A bulky tryptophan stands out in the mostly helical site that this antibody Fv faces on its target, a DUF6922 domain-containing protein from the Patescibacteria group. However believable, the structures and binding effects described here are computed, not measured.

Target: MKFRQSLFWDTDPKHIDIQKNASYIIERMLNFGDEKDIAWMWKTYDKNSIKRVFNQSRSLLSSTKNLWAHIFNQLN

Starting design: VH: EVQLVESGGGLVQPGGSLRLSCAASGFEFIFSIMVWVRQAPGKGLEWVAFIYVLVGSTYYADTMKGRFTISRDNSKNTLYLQMNSLRAEDTAVYYCTRTSLVSPESIVWGQGTLVTVSS VL: DIQMTQSPSSLSASVGDRVTITCSASSSVNNVYWYQQKPGKSPKPWIYRTSNLQSGVPSRFSGSGSGTDFTLTISSLQPEDFATYYCQHRDLTTYTFGQGTKVEIK

Here is the predicted structure of the unmutated complex.
């Protein structure tokens, strides 16, 4: 996955570490990712980690919360 | 590039069964809300059922009364509608339509498949 | 269940007329979607999230509204605009259409 500046505007995308920065990446993709970004995130991280970041994040948009709360309630 | 192709429609007798298919291409199937919508001759659009492909959860219009089952096969990028105990009032064109889970402007409709229920 | 009621059910208008179609929800909704359908064709996505035109939709179309009352307006009706228009509400568990408004040549 090549990280673009428009999605990660507050840092140098070349220095983003997929493992160390997982929470940051997941939050940004849940809020602003397109279909390909979300597909990559879903493939790259385990679903429990994505769900944990969703539940613990304080930076999610309300529309993001409504949608993904519904989705994660179905995953259990 | 982006396509939805319905199949499986035809003439069936009352009480019969039919399975509709919708083959999808050109988008992320797993991040889709896939919907069956029907239109009886000269009538308006009526939703039948939809499925969140990612998690498999399904929802049905109140009027469908448990005779129809929506499902999907992620390995084939295909949506299904199993219709049982068919009645004359189920005669309609059945459309497959897709909305992106994350991009609300991304809406695609198939061409529809005709189901005729008649003796 | 939220019901979507369109008004009028049909109308006759001349080329150049301003046309307004209303869509009323039985309880408050966040947004509606609009579709255009011509005879023998699949519905076309027309307006998403109340006021946003789909790509290729002419600027003479507009959508507005909030709460329970929504409108689709055609500022100057053109021959290609004669069709049936459907409003639609969806939430996490429902996908409800209005009954449609047929726009005919006078």
């Amino acid at each position: 996955m090549k990280f673009r500046q428009s999605l990660f505007w507050d840092t140098d995308p070349k220095h983003i570490d997929i493992q160390k920065n997982a929470s940051y990446i997941i939050e940004r993709m849940l809020n602003f990712g397109d279909e390909k970004d979300i597909a990559w995130m879903w493939k790259t991280y385990d679903k429990n980690s994505i769900k944990r970041v969703f539940n613990q994040s304080r930076s999610l948009l309300s529309s993001t919360k409504n949608l993904w709360a519904h989705i994660f309630n179905q995953l259990n | 590039e982006v396509q939805l192709v319905e199949s499986g429609g035809g003439l069936v007798q009352p009480g019969g069964s039919l399975r509709l298919s919708c083959a999808a291409s050109g988008f992320e199937f797993i991040f889709s809300i896939m919907v069956w919508v029907r239109q009886a001759p000269g009538k308006g659009l009526e939703w039948v059922a939809f499925i969140y492909v990612l998690v498999g959860s399904t929802y049905y219009a109140d009027t469908m009364k448990g005779r129809f089952t929506i499902s999907r096969d992620n390995s084939k990028n295909t949506l299904y509608l199993q219709m049982n105990s068919l009645r004359a009032e189920d005669t309609a064109v059945y459309y497959c339509t897709r909305t992106s889970l994350v991009s609300p402007e991304s809406i695609v409709w198939g061409q529809g498949t005709l189901v005729t229920v008649s003796s | 269940d939220i019901q979507m009621t369109q008004s009028p059910s049909s109308l006759s208008a001349s080329v150049g007329d301003r046309v307004t179609i209303t869509c009323s929800a039985s309880s408050s909704v966040n947004n509606v979607y609009w579709y255009q359908q011509k005879p023998g064709k699949s519905p076309k996505p027309w307006i998403y999230r109340t006021s946003n035109l789909q790509s290729g939709v002419p600027s003479r179309f507009s959508g507005s509204g909030s709460g329970t009352d929504f409108t689709l307006t055609i500022s100057s009706l053109q021959p290609e605009d004669f069709a049936t228009y459907y409003c639609q509400h969806r939430d996490l568990t429902t996908y409800t259409f209005g009954q449609g408004t047929k726009v005919e040549i006078k």

Numbering is sequential along each chain. Binder residues are marked VH or VL, and unmarked residues belong to the target. Each round starts from the working design, the best one so far.

Problem: In CDR-H2, what comes of changing VH valine 55 to threonine?

Solution: Predicted binding is improved, and the swap is kept. Valine rests against Gln74 and Leu75. Threonine holds both contacts, reaches Ile71 and hydrogen-bonds to Gln74. It probably suits this partly polar spot because it adds a hydroxyl while preserving valine's branched shape.

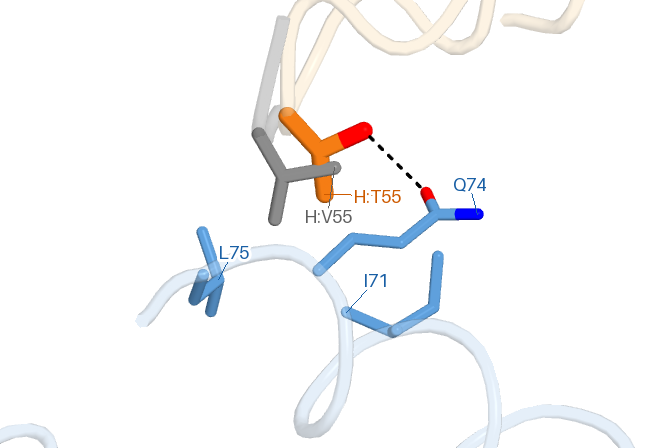
VH valine 55 to threonine beside Ile71, Gln74 and Leu75, with the old side chain gray, the new one orange and target residues blue. Only one of the repeated predictions is pictured each time, with dashes for its possible hydrogen bonds; the text follows the consensus of the predictions, so the two can differ.

Problem: What happens when VH isoleucine 30 to serine in CDR-H1 joins three CDR-H2 swaps, VH tyrosine 52 to isoleucine, VH leucine 54 to isoleucine and VH threonine 55 to valine?

Solution: The modelled interaction gets weaker. VH Tyr52 lies against His70 and Ile71, whereas isoleucine only grazes His70. Gln74 loses its hydrogen bonds from VH positions 55, 57 and 59. VH Ile54 still meets Trp42, and VH position 30 makes no lasting contact either way. The lost packing and bonds are likely causes, though their shares are unknown.

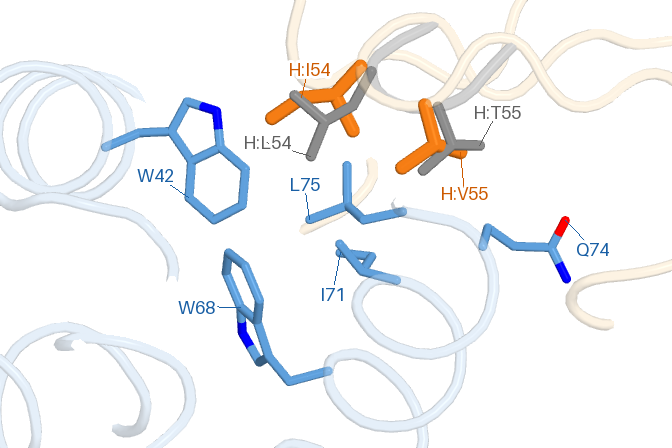
VH threonine 55 to valine and VH leucine 54 to isoleucine, with Trp42, Ile71, Gln74 and Leu75.

Problem: How does VL leucine 92 to valine, in CDR-L3, fare?

Solution: Predicted binding is greatly reduced. Leucine spans Asn66, Leu67 and His70. Valine keeps only His70, albeit with a backbone hydrogen bond, and VH Tyr59 loses its bond to Gln74. The shorter side chain seems unable to cover this stretch of helix.

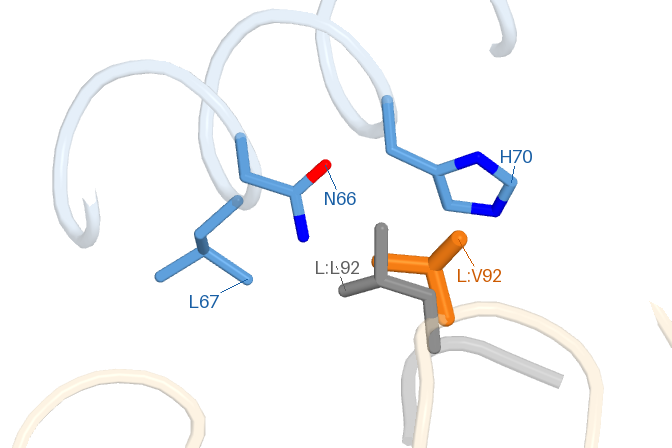
VL leucine 92 to valine, with Asn66, Leu67 and His70.

Problem: What is the effect of VH serine 106 to tyrosine, in CDR-H3?

Solution: Predicted binding is essentially unchanged, so serine stays. Neither side chain holds a stable contact with the target, which presumably explains the indifference.

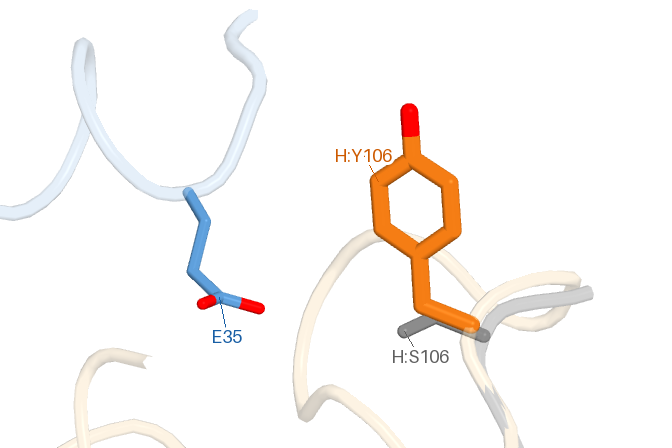
VH serine 106 to tyrosine, with Glu35.

Problem: Also in CDR-H3, what follows from VH leucine 101 to glycine?

Solution: The predicted effect is strongly negative. Leucine nestles against the hydrophobic pair Leu67 and Ile71. Glycine, having no side chain, hardly reaches Leu67, and VH Tyr52 also loses Ile71. A new hydrogen bond from VH Ser103 to Glu35 apparently cannot replace that packing.

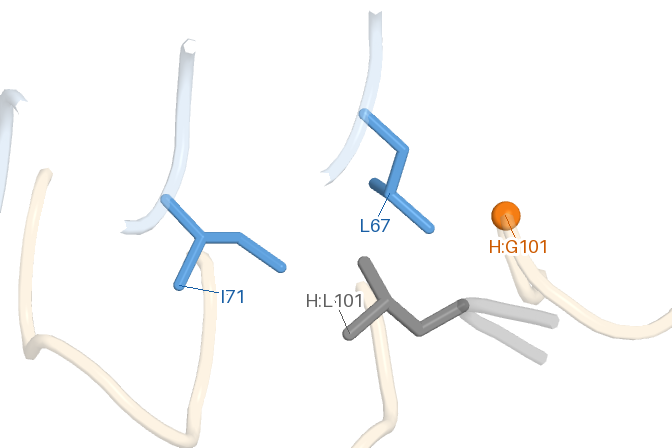
VH leucine 101 to glycine, with Leu67 and Ile71.

Problem: What does VL leucine 92 to arginine do?

Solution: It is predicted to weaken binding sharply. Arginine touches His70 and hydrogen-bonds to it but, like valine, gives up Asn66 and Leu67. VH Tyr59 also loses its bond to His70, and VH Tyr52 its contact with Ile71. Leucine's nonpolar shape appears to matter more than length alone.

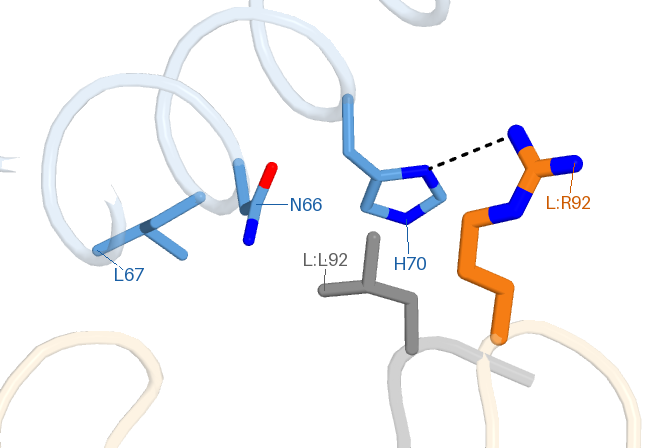
VL leucine 92 to arginine, with Asn66, Leu67 and His70.

Problem: One round combines VH phenylalanine 27 to serine and VH glutamate 28 to aspartate in CDR-H1, VH tyrosine 59 to tryptophan in CDR-H2, and VL threonine 93 to aspartate in CDR-L3. What results?

Solution: The modelled interaction gets much weaker, and the variant cannot be placed reliably on the target. Beforehand, VH Glu28 meets Glu35 and Ala39, VH Tyr59 hydrogen-bonds to His70 and Gln74, and the other two only skim the surface. With the new contacts unknown, no single swap can be blamed.

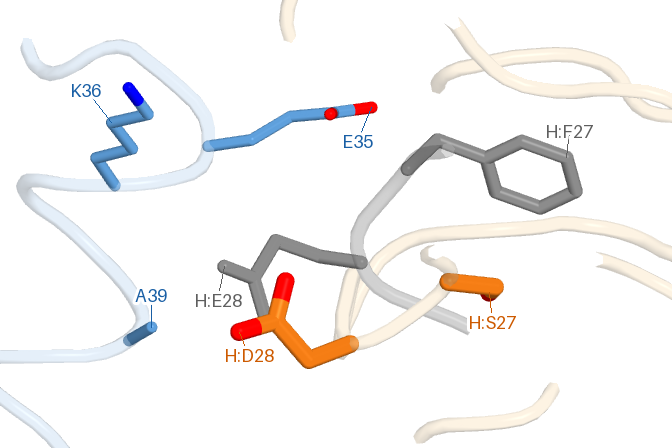
VH glutamate 28 to aspartate and VH phenylalanine 27 to serine, overlaid on the earlier pose with Glu35, Lys36 and Ala39.

Problem: In CDR-H1, how does VH phenylalanine 31 to leucine turn out?

Solution: The predicted effect is about neutral, and phenylalanine stays. Its ring covers Ile38, Ala39 and Trp42, while leucine trades Trp42 for Glu35. Elsewhere, new packing, including VH Leu54 against Trp68, may offset a lost bond between VH Ser57 and Gln74. A smaller hydrophobic residue seems acceptable here.

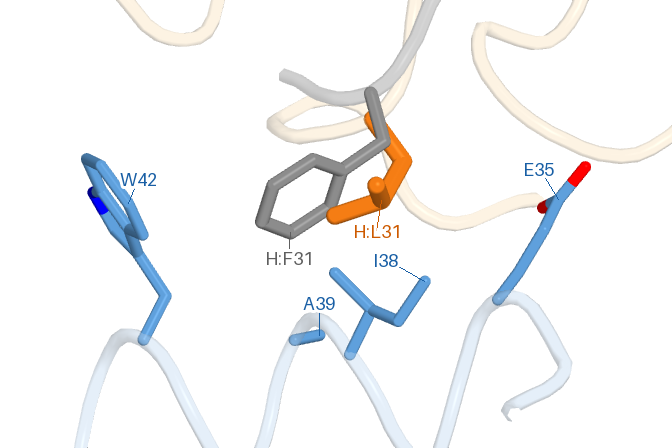
VH phenylalanine 31 to leucine, with Glu35, Ile38, Ala39 and Trp42.

Problem: What about VH phenylalanine 31 to tyrosine?

Solution: Predicted binding is severely reduced. Tyrosine retains Ile38 and Ala39 but loses Trp42. Leucine loses that contact too, so the contacts alone do not explain the drop. Possibly the added hydroxyl is costly to fit against this nonpolar patch.

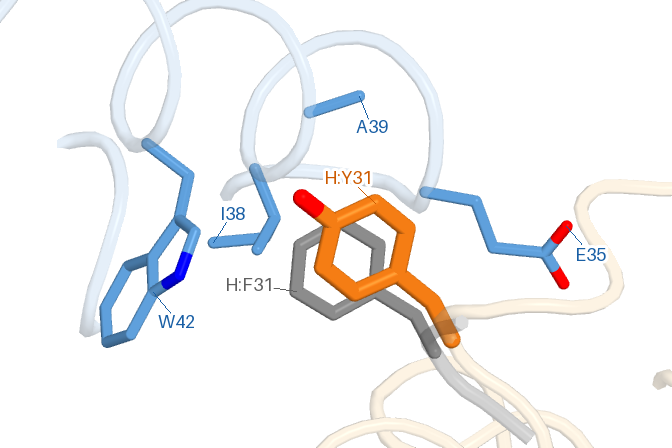
VH phenylalanine 31 to tyrosine, with Glu35, Ile38, Ala39 and Trp42.

Problem: What if VH phenylalanine 31 to tyrosine comes with VH serine 57 to alanine in CDR-H2, VH leucine 101 to valine and VL threonine 93 to arginine?

Solution: The set is predicted to weaken binding greatly, and no trustworthy arrangement of the complex emerges. The tyrosine is already harmful alone. Alanine cannot make serine's side-chain bond to Gln74, and valine may fall short of Leu67 and Ile71, but these added costs are conjecture.

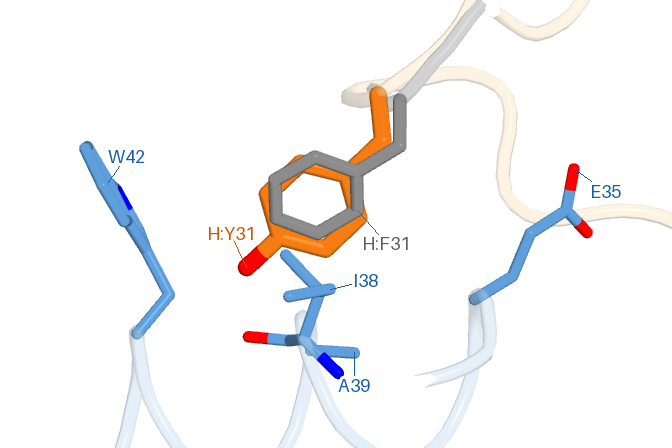
VH phenylalanine 31 to tyrosine, overlaid on the earlier pose with Ile38, Ala39 and Trp42.

Problem: Take VH tyrosine 52 to serine, VH valine 102 to isoleucine in CDR-H3, VL leucine 92 to arginine and VL threonine 93 to phenylalanine together. How do they fare?

Solution: The predicted effect is heavily negative, and the binder's placement is too uncertain to give new contacts. The arginine, damaging by itself, is one suspect. Removing the VH Tyr52 ring from His70 and Ile71 may also hurt, as might disturbing VH Val102 against Glu35 and Ile38.

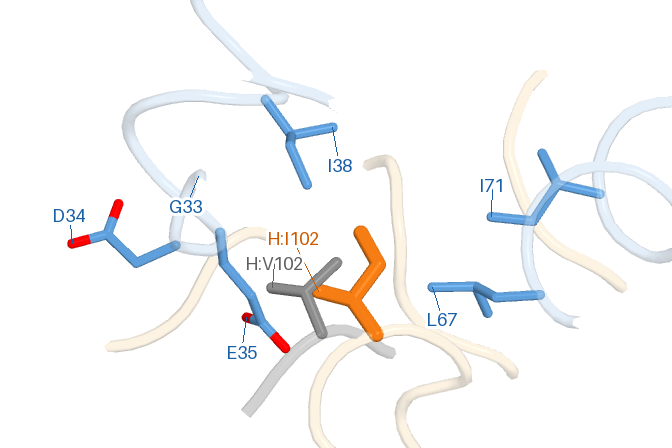
VH valine 102 to isoleucine, with Glu35, Ile38, Leu67 and Ile71.

Problem: What comes of VH tyrosine 59 to alanine?

Solution: Predicted binding is reduced. Tyrosine hydrogen-bonds to His70 and Gln74, whereas alanine has no regular partner. VL Leu92 also slips off Asn66 and Leu67, suggesting that the tyrosine helps hold that part of the interface in place.

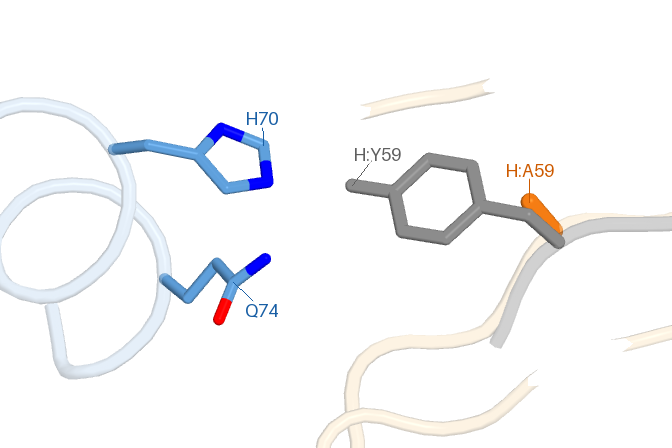
VH tyrosine 59 to alanine, with His70 and Gln74.

Problem: In CDR-H1, what does VH glutamate 28 to tyrosine do?

Solution: The modelled interaction gets stronger, and the swap enters the working design. Tyrosine keeps glutamate's contacts with Glu35 and Ala39 and adds Lys36. The ring probably covers more of the helix, and removing a negative charge beside Glu35 may help too.

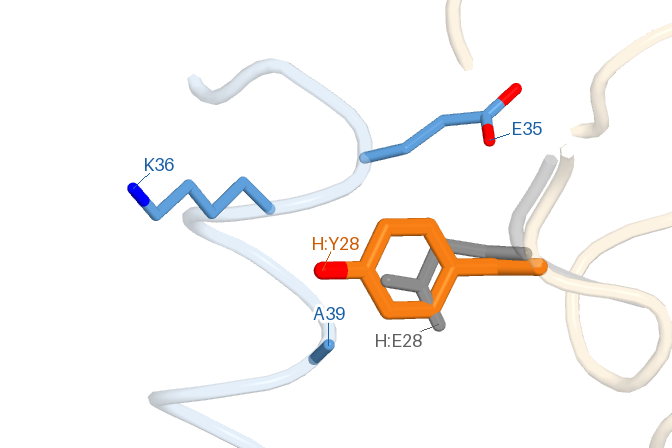
VH glutamate 28 to tyrosine, with Glu35, Lys36 and Ala39.

Problem: On this working design, how does VH serine 106 to tyrosine turn out?

Solution: Again predicted binding is about unchanged, and the swap is not kept. Serine now brushes Glu35 and tyrosine lies against it, but that extra contact seems worth little alone.

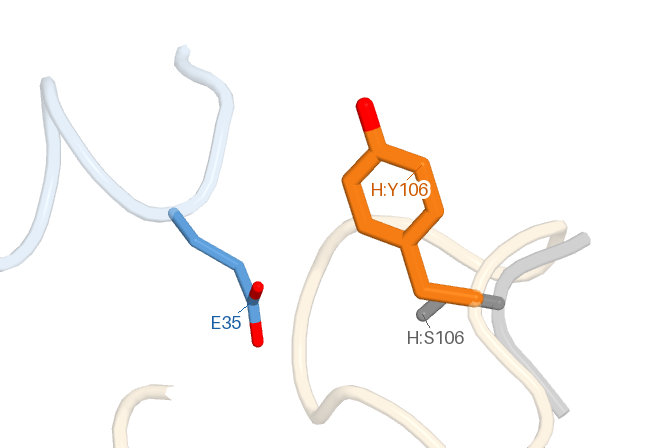
VH serine 106 to tyrosine, with Glu35.

Problem: What happens when VH isoleucine 30 to glutamate accompanies three CDR-H3 swaps, VH valine 102 to threonine, VH serine 103 to arginine and VH serine 106 to tyrosine?

Solution: The predicted effect is positive, and all four are carried forward. Where VH Ser103 only skims Asp34 and Glu35, arginine forms a salt bridge with Asp34. VH Tyr106 lies against both acidic residues and hydrogen-bonds to Asp34. VH Thr102 exchanges valine's packing on Glu35 and Ile38 for light, scattered touches, and VH Glu30 just reaches Trp42. Engaging Asp34 plausibly drives the gain, though no swap is isolated as its cause.

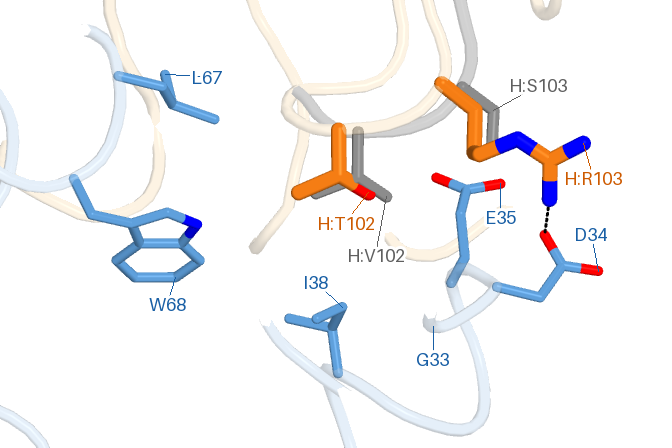
VH valine 102 to threonine and VH serine 103 to arginine, with Gly33, Asp34, Glu35 and Ile38.

Problem: What results from combining VH leucine 54 to serine, VH tyrosine 59 to phenylalanine, VH threonine 102 to valine and VL leucine 92 to tyrosine?

Solution: The modelled interaction gets far weaker, and the binder shifts on the target. VH Ser54 leaves Trp42 for Leu75 and Asn76. VH Phe59, lacking the hydroxyl, loses His70 and Gln74, and VL Tyr92 keeps only His70. VH Tyr52 also comes away from His70 and Ile71. These losses seem to outweigh new contacts such as VH Val102 against Ile38 and Trp68.

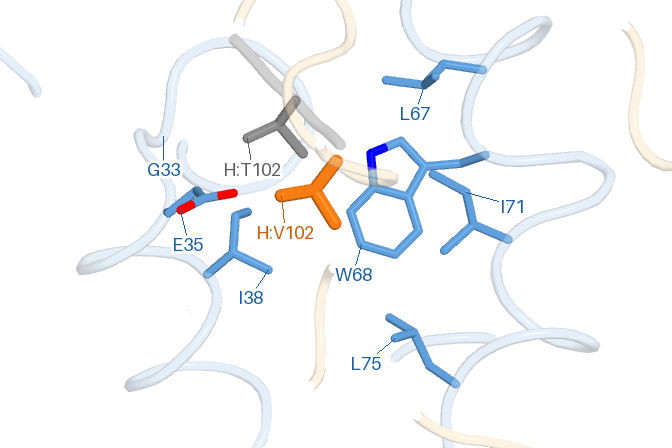
VH threonine 102 to valine, with Glu35, Ile38, Leu67 and Trp68.

The best design overall carries VH Tyr28, VH Glu30, VH Thr55, VH Thr102, VH Arg103 and VH Tyr106, with VL unaltered. Its predicted binding is much improved over the start, and its interface is modelled with confidence.

Final design: VH: EVQLVESGGGLVQPGGSLRLSCAASGFYFEFSIMVWVRQAPGKGLEWVAFIYVLTGSTYYADTMKGRFTISRDNSKNTLYLQMNSLRAEDTAVYYCTRTSLTRPEYIVWGQGTLVTVSS VL: DIQMTQSPSSLSASVGDRVTITCSASSSVNNVYWYQQKPGKSPKPWIYRTSNLQSGVPSRFSGSGSGTDFTLTISSLQPEDFATYYCQHRDLTTYTFGQGTKVEIK

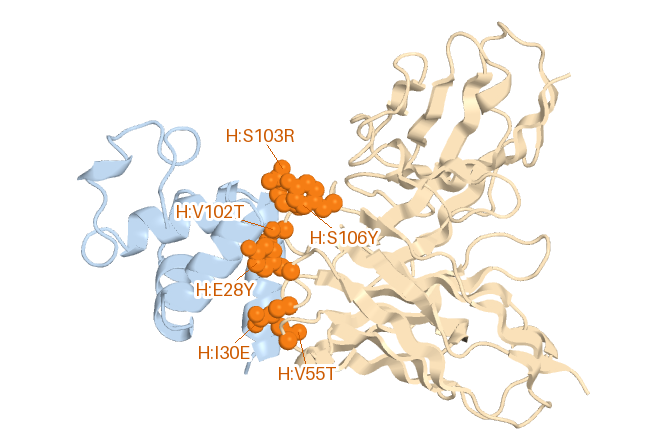
The whole final complex, with the target pale blue, the binder pale orange and side chains that differ from the start as orange spheres.

The predictions favor a hydrophobic center with polar partners around it. VH Leu101, VL Leu92 and VH Tyr52 cover the helix bearing Leu67, His70 and Ile71. On the other helix, VH position 31 does well with phenylalanine or leucine, VH Leu54 meets Trp42, and tyrosine is preferred to glutamate at VH position 28.

Around that center, the models favor hydroxyls facing Gln74, from VH Thr55 and from VH Tyr59, which also bonds to His70. The acidic patch pairs with positive charges and hydrogen-bond donors: VH Arg98 and VH Ser100 at Glu35, and VH Arg103 and VH Tyr106 at Asp34, the latter two favored only as part of a combined change.

The predictions argue against stripping the side chain from VH position 59 or 101, placing tyrosine at VH position 31, or replacing VL Leu92 with valine or arginine. In these models, a new hydrogen bond does not repay lost packing at the center.